Researcher: The target is the disintegrin domain of mouse ADAMTS12 (a disintegrin and metalloproteinase with thrombospondin motifs 12), and the binder is an antibody Fv.

Target sequence: VIAPGVIYDVHHQCQLQYGPNATFCQEVENVCQTLWCSVKGFCRSKLDAAADGTRCGEKKWCMAGKCITVGKKPESIPGG

Starting binder: VH: QVQLQESGPGLVKPSQTLSLTCSFSGFSVDDDDVYYGWIRQPSGKGLEWLAYIINHGFLVYNPSLKSRLTISKDTSKNQVSLKITSVTAADTAVYFCARLDSEDEEYWGQGTLVTVSS VL: DIQMTQSTSSLSASVGDRVTITCRASQRIGKDLAWYQQKPGKAVKLLIYYSDELASGVPSRFSGSGSGTDYTLTISSLQQEDFATYFCQQQYSFYHTFGQGTKLEIK

Structure prediction before any mutation:
Amino acid sequence: VIAPGVIYDVHHQCQLQYGPNATFCQEVENVCQTLWCSVKGFCRSKLDAAADGTRCGEKKWCMAGKCITVGKKPESIPGG
Amino acid sequence: QVQLQESGPGLVKPSQTLSLTCSFSGFSVDDDDVYYGWIRQPSGKGLEWLAYIINHGFLVYNPSLKSRLTISKDTSKNQVSLKITSVTAADTAVYFCARLDSEDEEYWGQGTLVTVSS
Amino acid sequence: DIQMTQSTSSLSASVGDRVTITCRASQRIGKDLAWYQQKPGKAVKLLIYYSDELASGVPSRFSGSGSGTDYTLTISSLQQEDFATYFCQQQYSFYHTFGQGTKLEIK
């Protein structure tokens, strides 16, 4: 099973939550814990964590609300 | 009819704390789908945003002001307030409060002049 | 910090003229740009949001364009009430920064 954040990046997750005009709100410090989406220039959140497998840095992915380092090639991440 | 009215001291001495209050009528400050905020304009200069209260009551501050700012909301009084500590002449400006939303009508107050002078 | 530059600080124009005001962002901000109108002694008024959408009650002679780093506000036929200062604002980040303003004066 592929983690949903591998398939749907933060922009797609925001579009699923707020519609096709939504994007990821830039400069968020803790995306794995709380996903913030920009809806025509105004940042909003449903207070949900970003999906597991969401990229949060170089060789780092979200897992259970935390930005963790995967110690091997990022070919797959366990799904939730 | 929506109105925003700033209230401030007019004159503040350097190193003191500037306190501003915005009173809302016609809307409740309970709505957390919009931004509530403060913007200022020094004489003959452009607009500078200071602080917002955004979705779910989270606070966003202009980083260039080095944490001298405190914004708060009092839903029982239908007010939003701003404090600026350790003021200098550079803080002399017209201060505006606003209810901001790009998908709805935005509302700004008329502004209140604050002068920092010894 | 995203810097917004309005290279023209003032413009002179006559009633009926077509006027264009420009704004440049220091990085790509997509369509997250707004235009405001300011007259002395009056509340600041939103004109354009999301780069090219008219705010409620704004006359159709106002239009906006741009989707990268370069943005324009156009007034197709200037009216007496349009003499004011115009500001752009980026809304791409939590930090909604403004341009310095362009004052539109009667010729």

Where is the site?

Modeller: It spans the target's strand residues Phe42, Cys43 and Arg44 and nearby loops, including Cys25 to Glu29, Trp36, Lys40 and Ser45. All structures and binding outcomes here are computed, not measured. Numbering runs sequentially along each chain. Binder residues are marked heavy or light, and the rest are the target's. The template is the best design so far.

Researcher: Following heavy Ser102→Asp/light Tyr50→Gln, how does the binder compare with the start?

Modeller: It is predicted to bind better and becomes the template. In CDR-H3, heavy Asp102 trades serine's hydrogen bond to the Lys40 backbone for a salt bridge with Arg44. In CDR-L2, light Gln50 rests against Lys40 as tyrosine did. The charge pairing plausibly helps, but neither mutation is isolated.

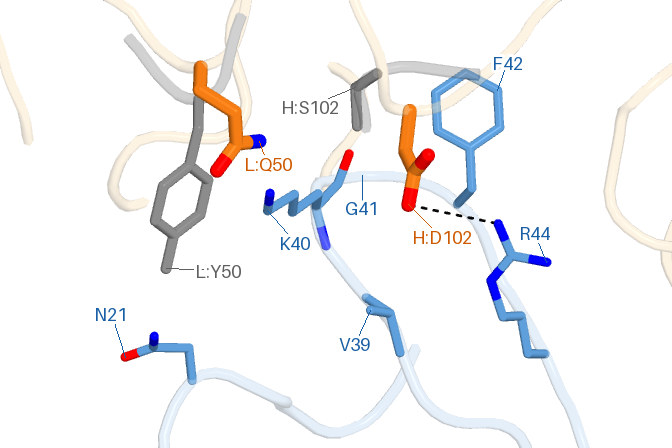
Heavy Ser102→Asp/light Tyr50→Gln near Lys40, Phe42 and Arg44, with old side chains gray, new ones orange and target residues blue. Dashes in these pictures mark polar contacts in a single prediction; the discussion ignores those that don't recur across predictions.

Researcher: How would you describe the impact of heavy Leu100→Gln/light Phe94→Leu/light His96→Arg?

Modeller: Negative, by prediction. In CDR-L3, light Leu94 loses phenylalanine's contacts with Cys25, Trp36 and Cys43, while light Arg96 keeps the bond to Gly41. Heavy Gln100 still meets Phe42, but the binder shifts, breaking heavy Tyr35's hydrogen bond to Cys43 and heavy Asp102's salt bridge.

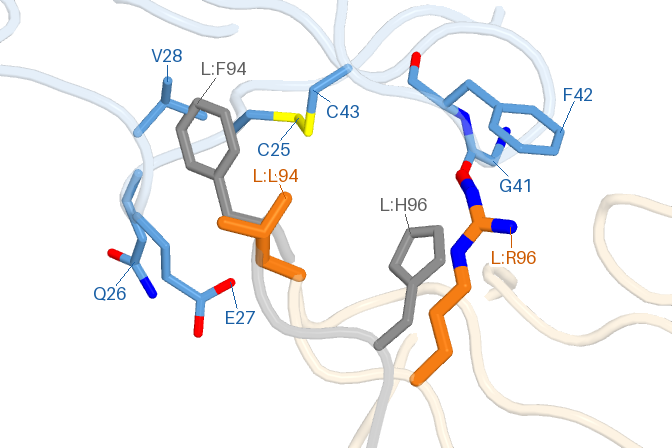
Light Phe94→Leu/light His96→Arg beside target Val28, Gly41 and Cys43.

Researcher: Is just heavy Leu100→Gln/light Phe94→Leu a gain, a loss or neutral?

Modeller: A large predicted loss. In the template, heavy Leu100 lies against Phe42 and light Phe94 against a hydrophobic patch around Trp36. The variant has no reliably modelled placement, so contacts cannot explain the drop.

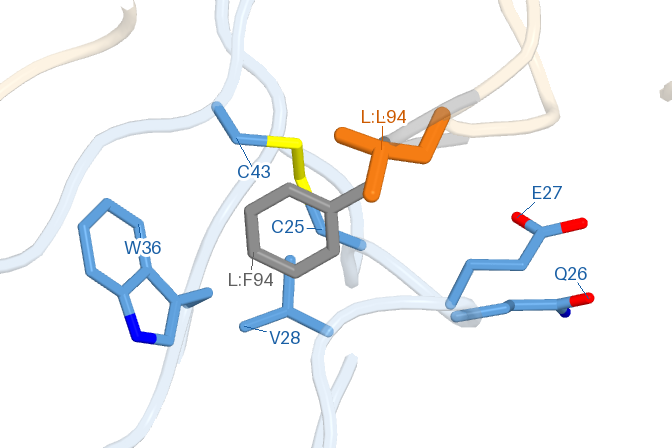
Light Phe94→Leu with target Cys25, Val28 and Trp36.

Researcher: True or false: with light Phe94→Leu alone, the binder holds less tightly than the template.

Modeller: False; predicted binding is roughly equal, and the template stays. Leucine gives up Trp36 but still reaches Cys25, Val28 and Cys43. This implicates heavy Gln100 in the previous round, at least alongside light Leu94, perhaps because a polar amide suits the Phe42 ring poorly.

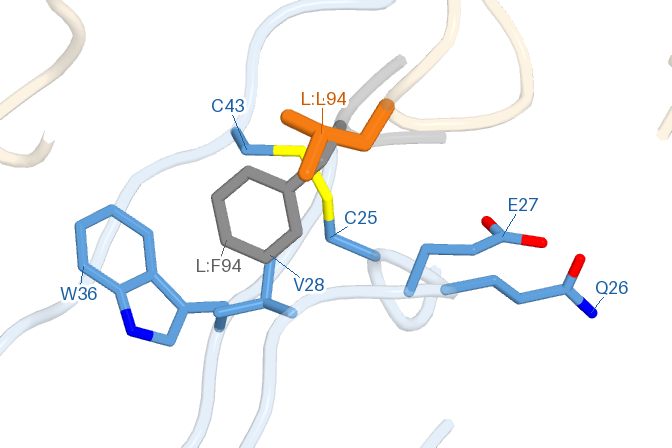
Light Phe94→Leu among target Cys25, Glu27, Val28 and Cys43.

Researcher: How does heavy Asn55→Gln/light Gln50→Tyr compare with the template?

Modeller: It probably binds worse, according to the prediction. In CDR-H2, heavy Gln55 keeps asparagine's contacts with Trp36, Arg44 and the Ser45 backbone, and light Tyr50 stays on Lys40. Light Tyr92 and light Ser93 leave Gln26, but the mutated positions show no clear cause.

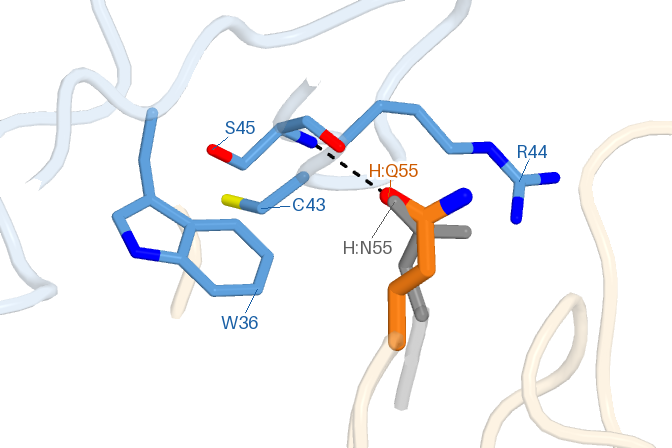
Heavy Asn55→Gln near target Trp36, Arg44 and Ser45.

Researcher: What is the impact of heavy Leu100→Pro/heavy Asp102→Gly/light Gln50→Tyr?

Modeller: Most likely negative, as modelled. Proline preserves the Phe42 contact and tyrosine the Lys40 contact. Heavy Gly102, lacking a side chain, only grazes those residues and forfeits the Arg44 salt bridge. That may outweigh the bridge gained between light Glu53 and Lys40.

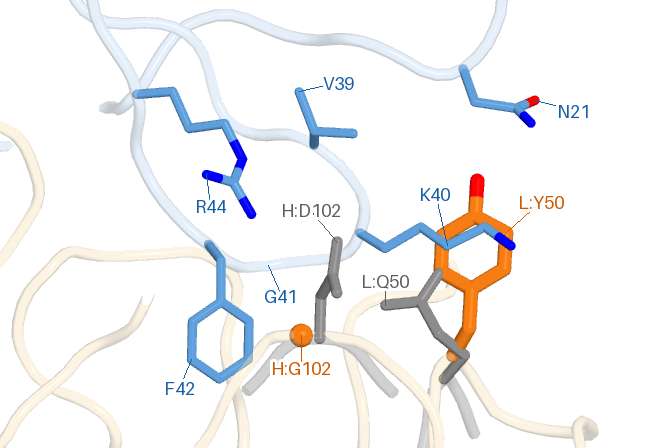
Heavy Asp102→Gly/light Gln50→Tyr beside target Lys40, Phe42 and Arg44.

Researcher: Gain, loss or neutral for light Tyr92→Leu/light Phe94→Leu?

Modeller: Neutral, by prediction. Light Leu92 loses tyrosine's contact with Gln26 and merely brushes Ser38. Light Leu94 leaves most of the hydrophobic patch, keeping Cys43 and adding a backbone hydrogen bond to Glu27. Neither aromatic ring seems essential.

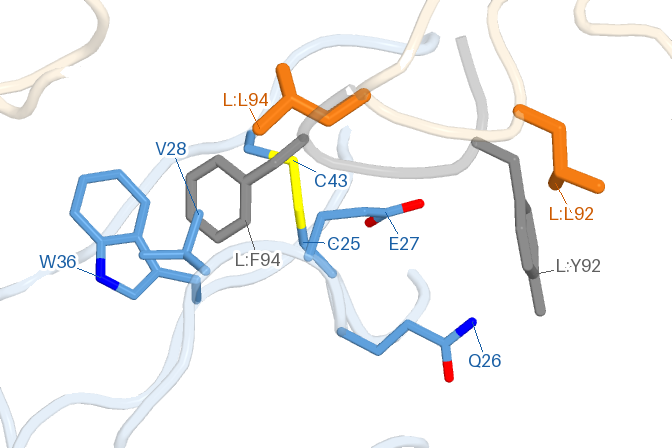
Light Tyr92→Leu/light Phe94→Leu near target Gln26, Glu27 and Cys43.

Researcher: True or false: heavy Phe58→Lys/heavy Glu103→Pro/light His96→Arg weakens binding.

Modeller: False; computed binding is about the same. In CDR-H2, heavy Lys58 keeps Trp36, leaves Leu47 and pairs with Glu29. Heavy Pro103 meets Lys40 and Phe42, where glutamate had no lasting contact, and light Arg96 still bonds to Gly41. Heavy Asp102 loses its salt bridge, possibly offsetting the additions.

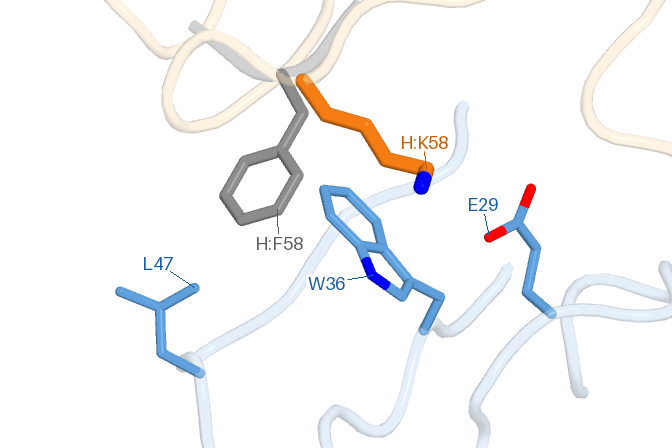
Heavy Phe58→Lys with target Glu29, Trp36 and Leu47.

Researcher: Following heavy Asn55→Glu/heavy Phe58→Lys/heavy Glu103→Pro, how does binding compare?

Modeller: It is predicted to be better, and all three enter the template. Heavy Glu55 retains asparagine's contacts and adds a salt bridge to Arg44 as heavy Asp102 loses its own. Heavy Lys58 touches only Trp36, and heavy Pro103 has no stable partner. An acid beside Arg44 is a plausible reason, though the credit belongs to the set.

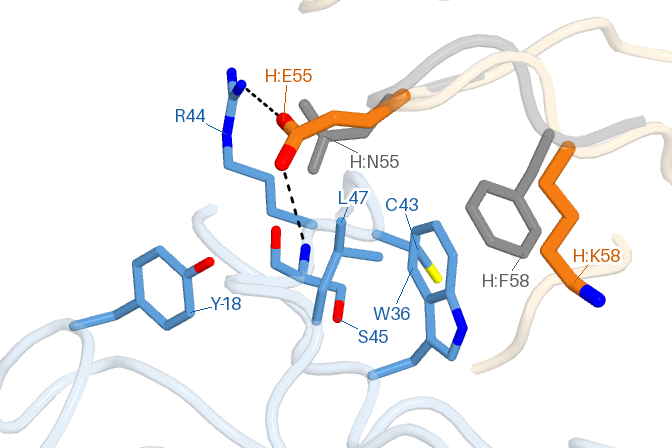
Heavy Asn55→Glu/heavy Phe58→Lys near target Trp36, Arg44 and Ser45.

Researcher: How would you describe the effect of light Phe94→Leu/light Tyr95→Thr?

Modeller: Negligible, as computed. Light Leu94 sits against Glu27 and Val28 instead of the wider hydrophobic patch, and the short light Thr95 loses tyrosine's contact with Glu27. Heavy Lys58 picks up Val28 and Glu29, which may compensate.

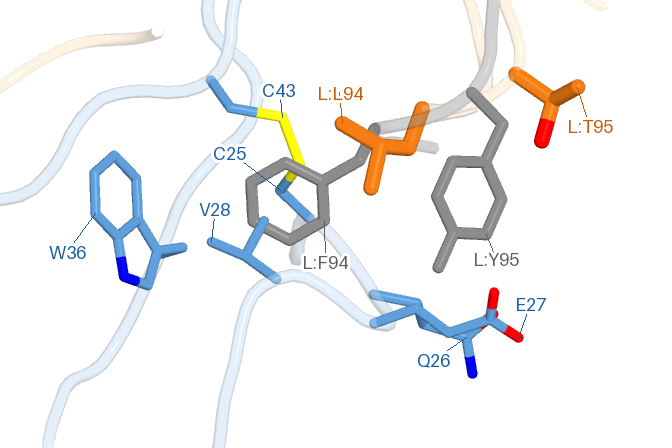
Light Phe94→Leu/light Tyr95→Thr beside target Gln26, Glu27 and Val28.

Researcher: Label light Phe94→Leu alone, on this template, as gain, loss or neutral.

Modeller: A predicted gain, and it is carried forward. Leucine again settles on Glu27 and Val28, releasing Cys25, Trp36 and Cys43, while heavy Lys58 forms a salt bridge with Glu29. The same mutation was neutral earlier, so its value may depend on that lysine. The previous round also suggests light Tyr95 is worth keeping, since threonine there cancels the gain.

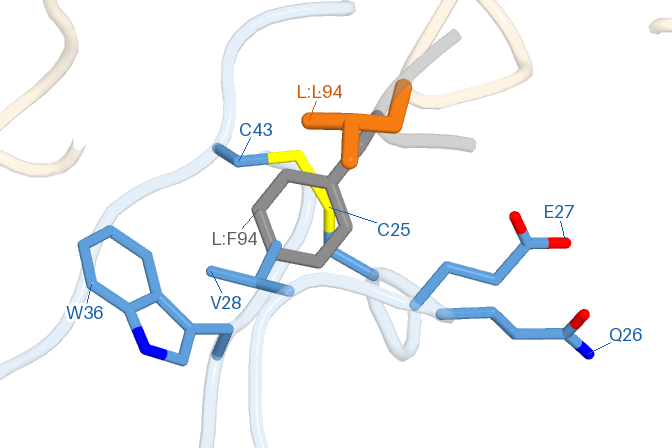
Light Phe94→Leu with target Glu27, Val28 and Trp36.

Researcher: True or false: heavy Glu55→Pro/heavy His56→Phe/light Gln50→Tyr binds less tightly than the template.

Modeller: False; modelled binding is roughly equal. Both heavy positions stay on Trp36 but lose their hydrogen bonds to Ser45, and proline cannot pair with Arg44. Light Tyr50 swaps a hydrogen bond to the Lys40 backbone for one to Asn21, and light Glu53 pairs with Lys40. These exchanges may balance.

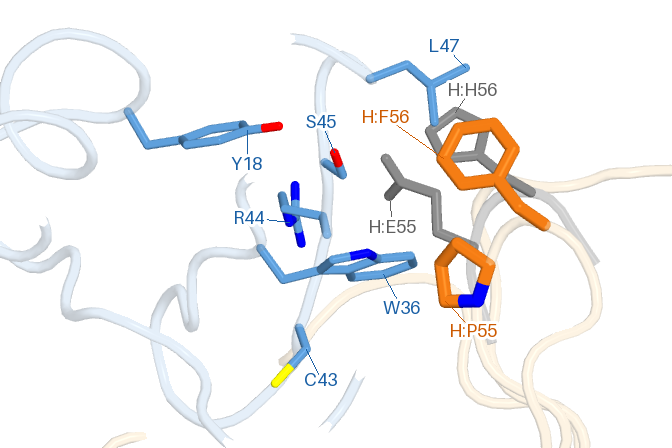
Heavy Glu55→Pro/heavy His56→Phe near target Trp36, Arg44, Ser45 and Leu47.

Researcher: How does heavy Leu100→Pro/heavy Asp102→Gly/light Gln50→Tyr compare with the present template?

Modeller: It is expected to bind comparably. Proline holds Phe42, glycine drops the Arg44 salt bridge, and tyrosine reaches Asn21. This set was probably harmful before; perhaps heavy Glu55 now makes a second acid at Arg44 dispensable.

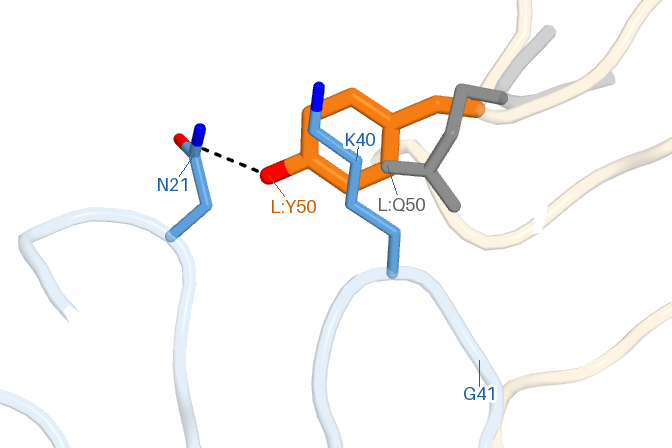
Light Gln50→Tyr beside target Asn21, Lys40 and Gly41.

Researcher: What impact does heavy Glu55→Leu/light Tyr95→Thr have?

Modeller: A strongly negative one, by prediction. Heavy Leu55 still touches Trp36 and Arg44 but loses the salt bridge and the Ser45 hydrogen bond. Light Thr95 loses tyrosine's hydrogen bond and packing with Glu27, which light Leu94 also leaves. Heavy Pro55 was tolerated without those bonds, so weakening both regions together may be the problem.

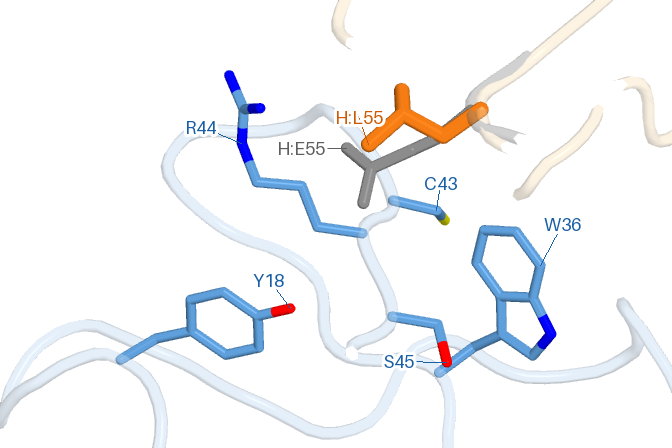
Heavy Glu55→Leu with target Trp36, Arg44 and Ser45.

Researcher: Is light Gln50→Tyr alone a gain, a loss or neutral?

Modeller: Neutral, as modelled, so glutamine stays. Tyrosine still leans on Lys40, but its hydrogen bond goes to Asn21, and light Glu53 gains the Lys40 salt bridge. It looks like an even trade.

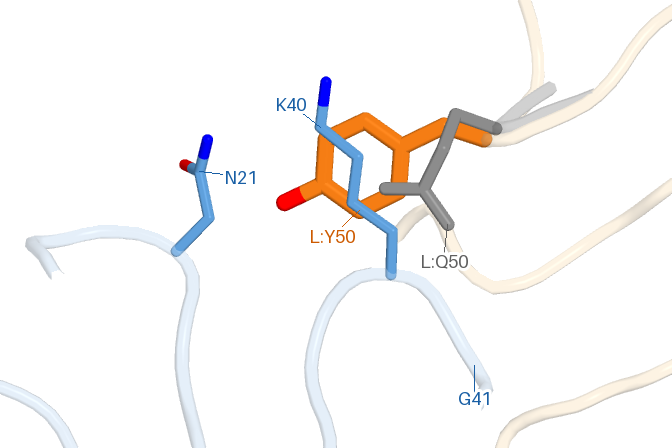
Light Gln50→Tyr near target Asn21 and Lys40.

Researcher: True or false: heavy Lys58→Met/light Gln50→Tyr/light Leu94→Tyr weakens binding.

Modeller: True, it is predicted to bind less tightly. Methionine preserves lysine's packing but has no charge for Glu29. Light Tyr94 loses Val28, and light Tyr95 its hydrogen bond to Glu27. Light Tyr50 behaves as it does alone, so the other mutations are the likelier causes.

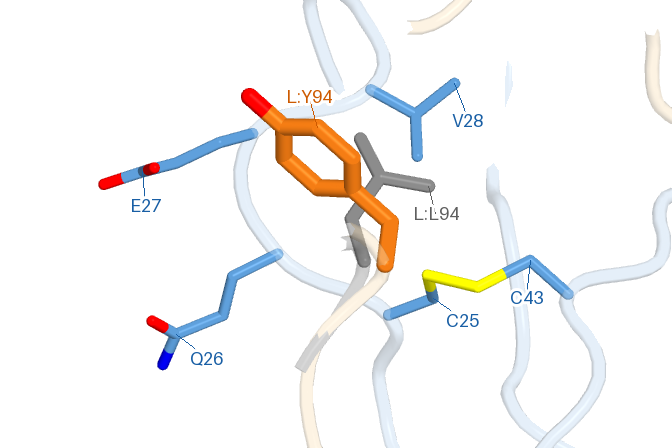
Light Leu94→Tyr beside target Glu27 and Val28.

Researcher: Following heavy Asp33→Asn/light Gln50→Tyr, how does the binder compare?

Modeller: Predicted binding is comparable. In CDR-H1, heavy Asn33 loses the backbone hydrogen bond to Arg44 and scarcely reaches it, while light Tyr50 makes its usual trade toward Asn21. That backbone bond appears to matter little here.

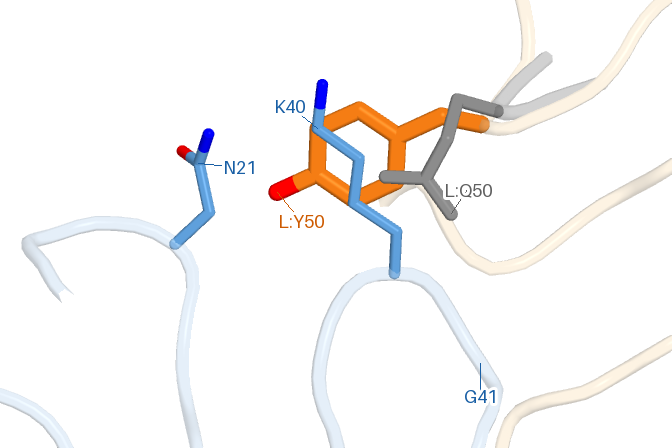
Light Gln50→Tyr with target Asn21, Lys40 and Gly41.

Researcher: How would you describe the impact of heavy Asp33→Val/light Gln50→Asp/light Leu94→Ile?

Modeller: Strongly negative, as computed. Heavy Val33 touches Arg44 without the hydrogen bond, and the shorter light Asp50 loses Lys40 despite their opposite charges. Light Ile94 keeps leucine's contacts. Elsewhere, heavy Glu55 loses its bonds to Arg44 and Ser45, so the damage may be partly indirect, and no single mutation can be blamed.

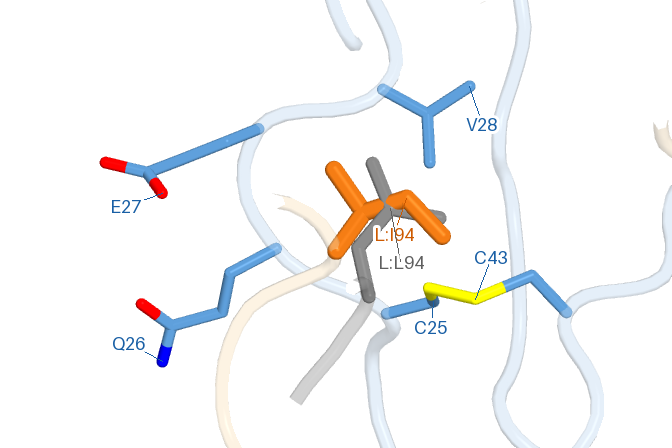
Light Leu94→Ile near target Glu27 and Val28.

Researcher: Which design is best overall?

Modeller: The template from round eleven, carrying heavy Asn55→Glu/heavy Phe58→Lys/heavy Ser102→Asp/heavy Glu103→Pro/light Tyr50→Gln/light Phe94→Leu. It is predicted to bind far better than the start, with moderate confidence in the modelled interface.

Final binder: VH: QVQLQESGPGLVKPSQTLSLTCSFSGFSVDDDDVYYGWIRQPSGKGLEWLAYIIEHGKLVYNPSLKSRLTISKDTSKNQVSLKITSVTAADTAVYFCARLDDPDEEYWGQGTLVTVSS VL: DIQMTQSTSSLSASVGDRVTITCRASQRIGKDLAWYQQKPGKAVKLLIYQSDELASGVPSRFSGSGSGTDYTLTISSLQQEDFATYFCQQQYSLYHTFGQGTKLEIK

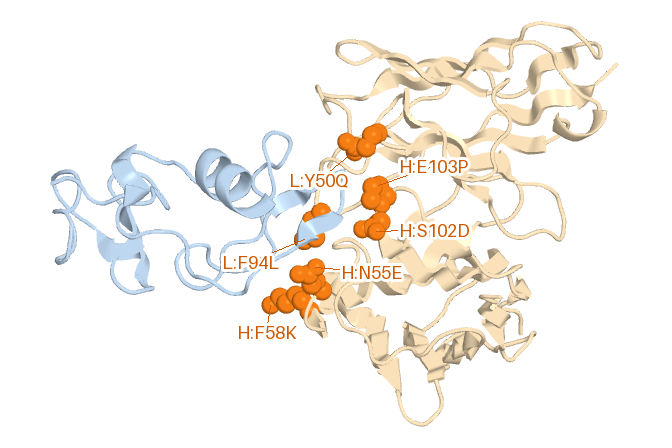
The final complex, with the target pale blue, the binder pale orange and side chains that differ from the start as orange spheres.

Researcher: What does this target want from a binder?

Modeller: The predictions favor complementary charges around hydrophobic contacts. Heavy Glu55 and heavy Asp102 pair with Arg44, though the latter seems dispensable in this setting, and heavy Lys58 pairs with Glu29. Heavy Ile54 and heavy His56 cover Trp36, while heavy Tyr35 and a nonpolar residue at heavy 100 cover Phe42. At Glu27 and Val28, they favor light Leu94 beside light Tyr95, whose ring and hydroxyl offer packing and hydrogen bonding. Light 50 accepts glutamine or tyrosine against Lys40.

They argue against glutamine at heavy 100 and threonine at light 95. Less certainly, because these mutations come only in groups, they disfavor leucine or glutamine at heavy 55, methionine at heavy 58 with tyrosine at light 94, and combinations that give up Lys40 while loosening the hold on Arg44.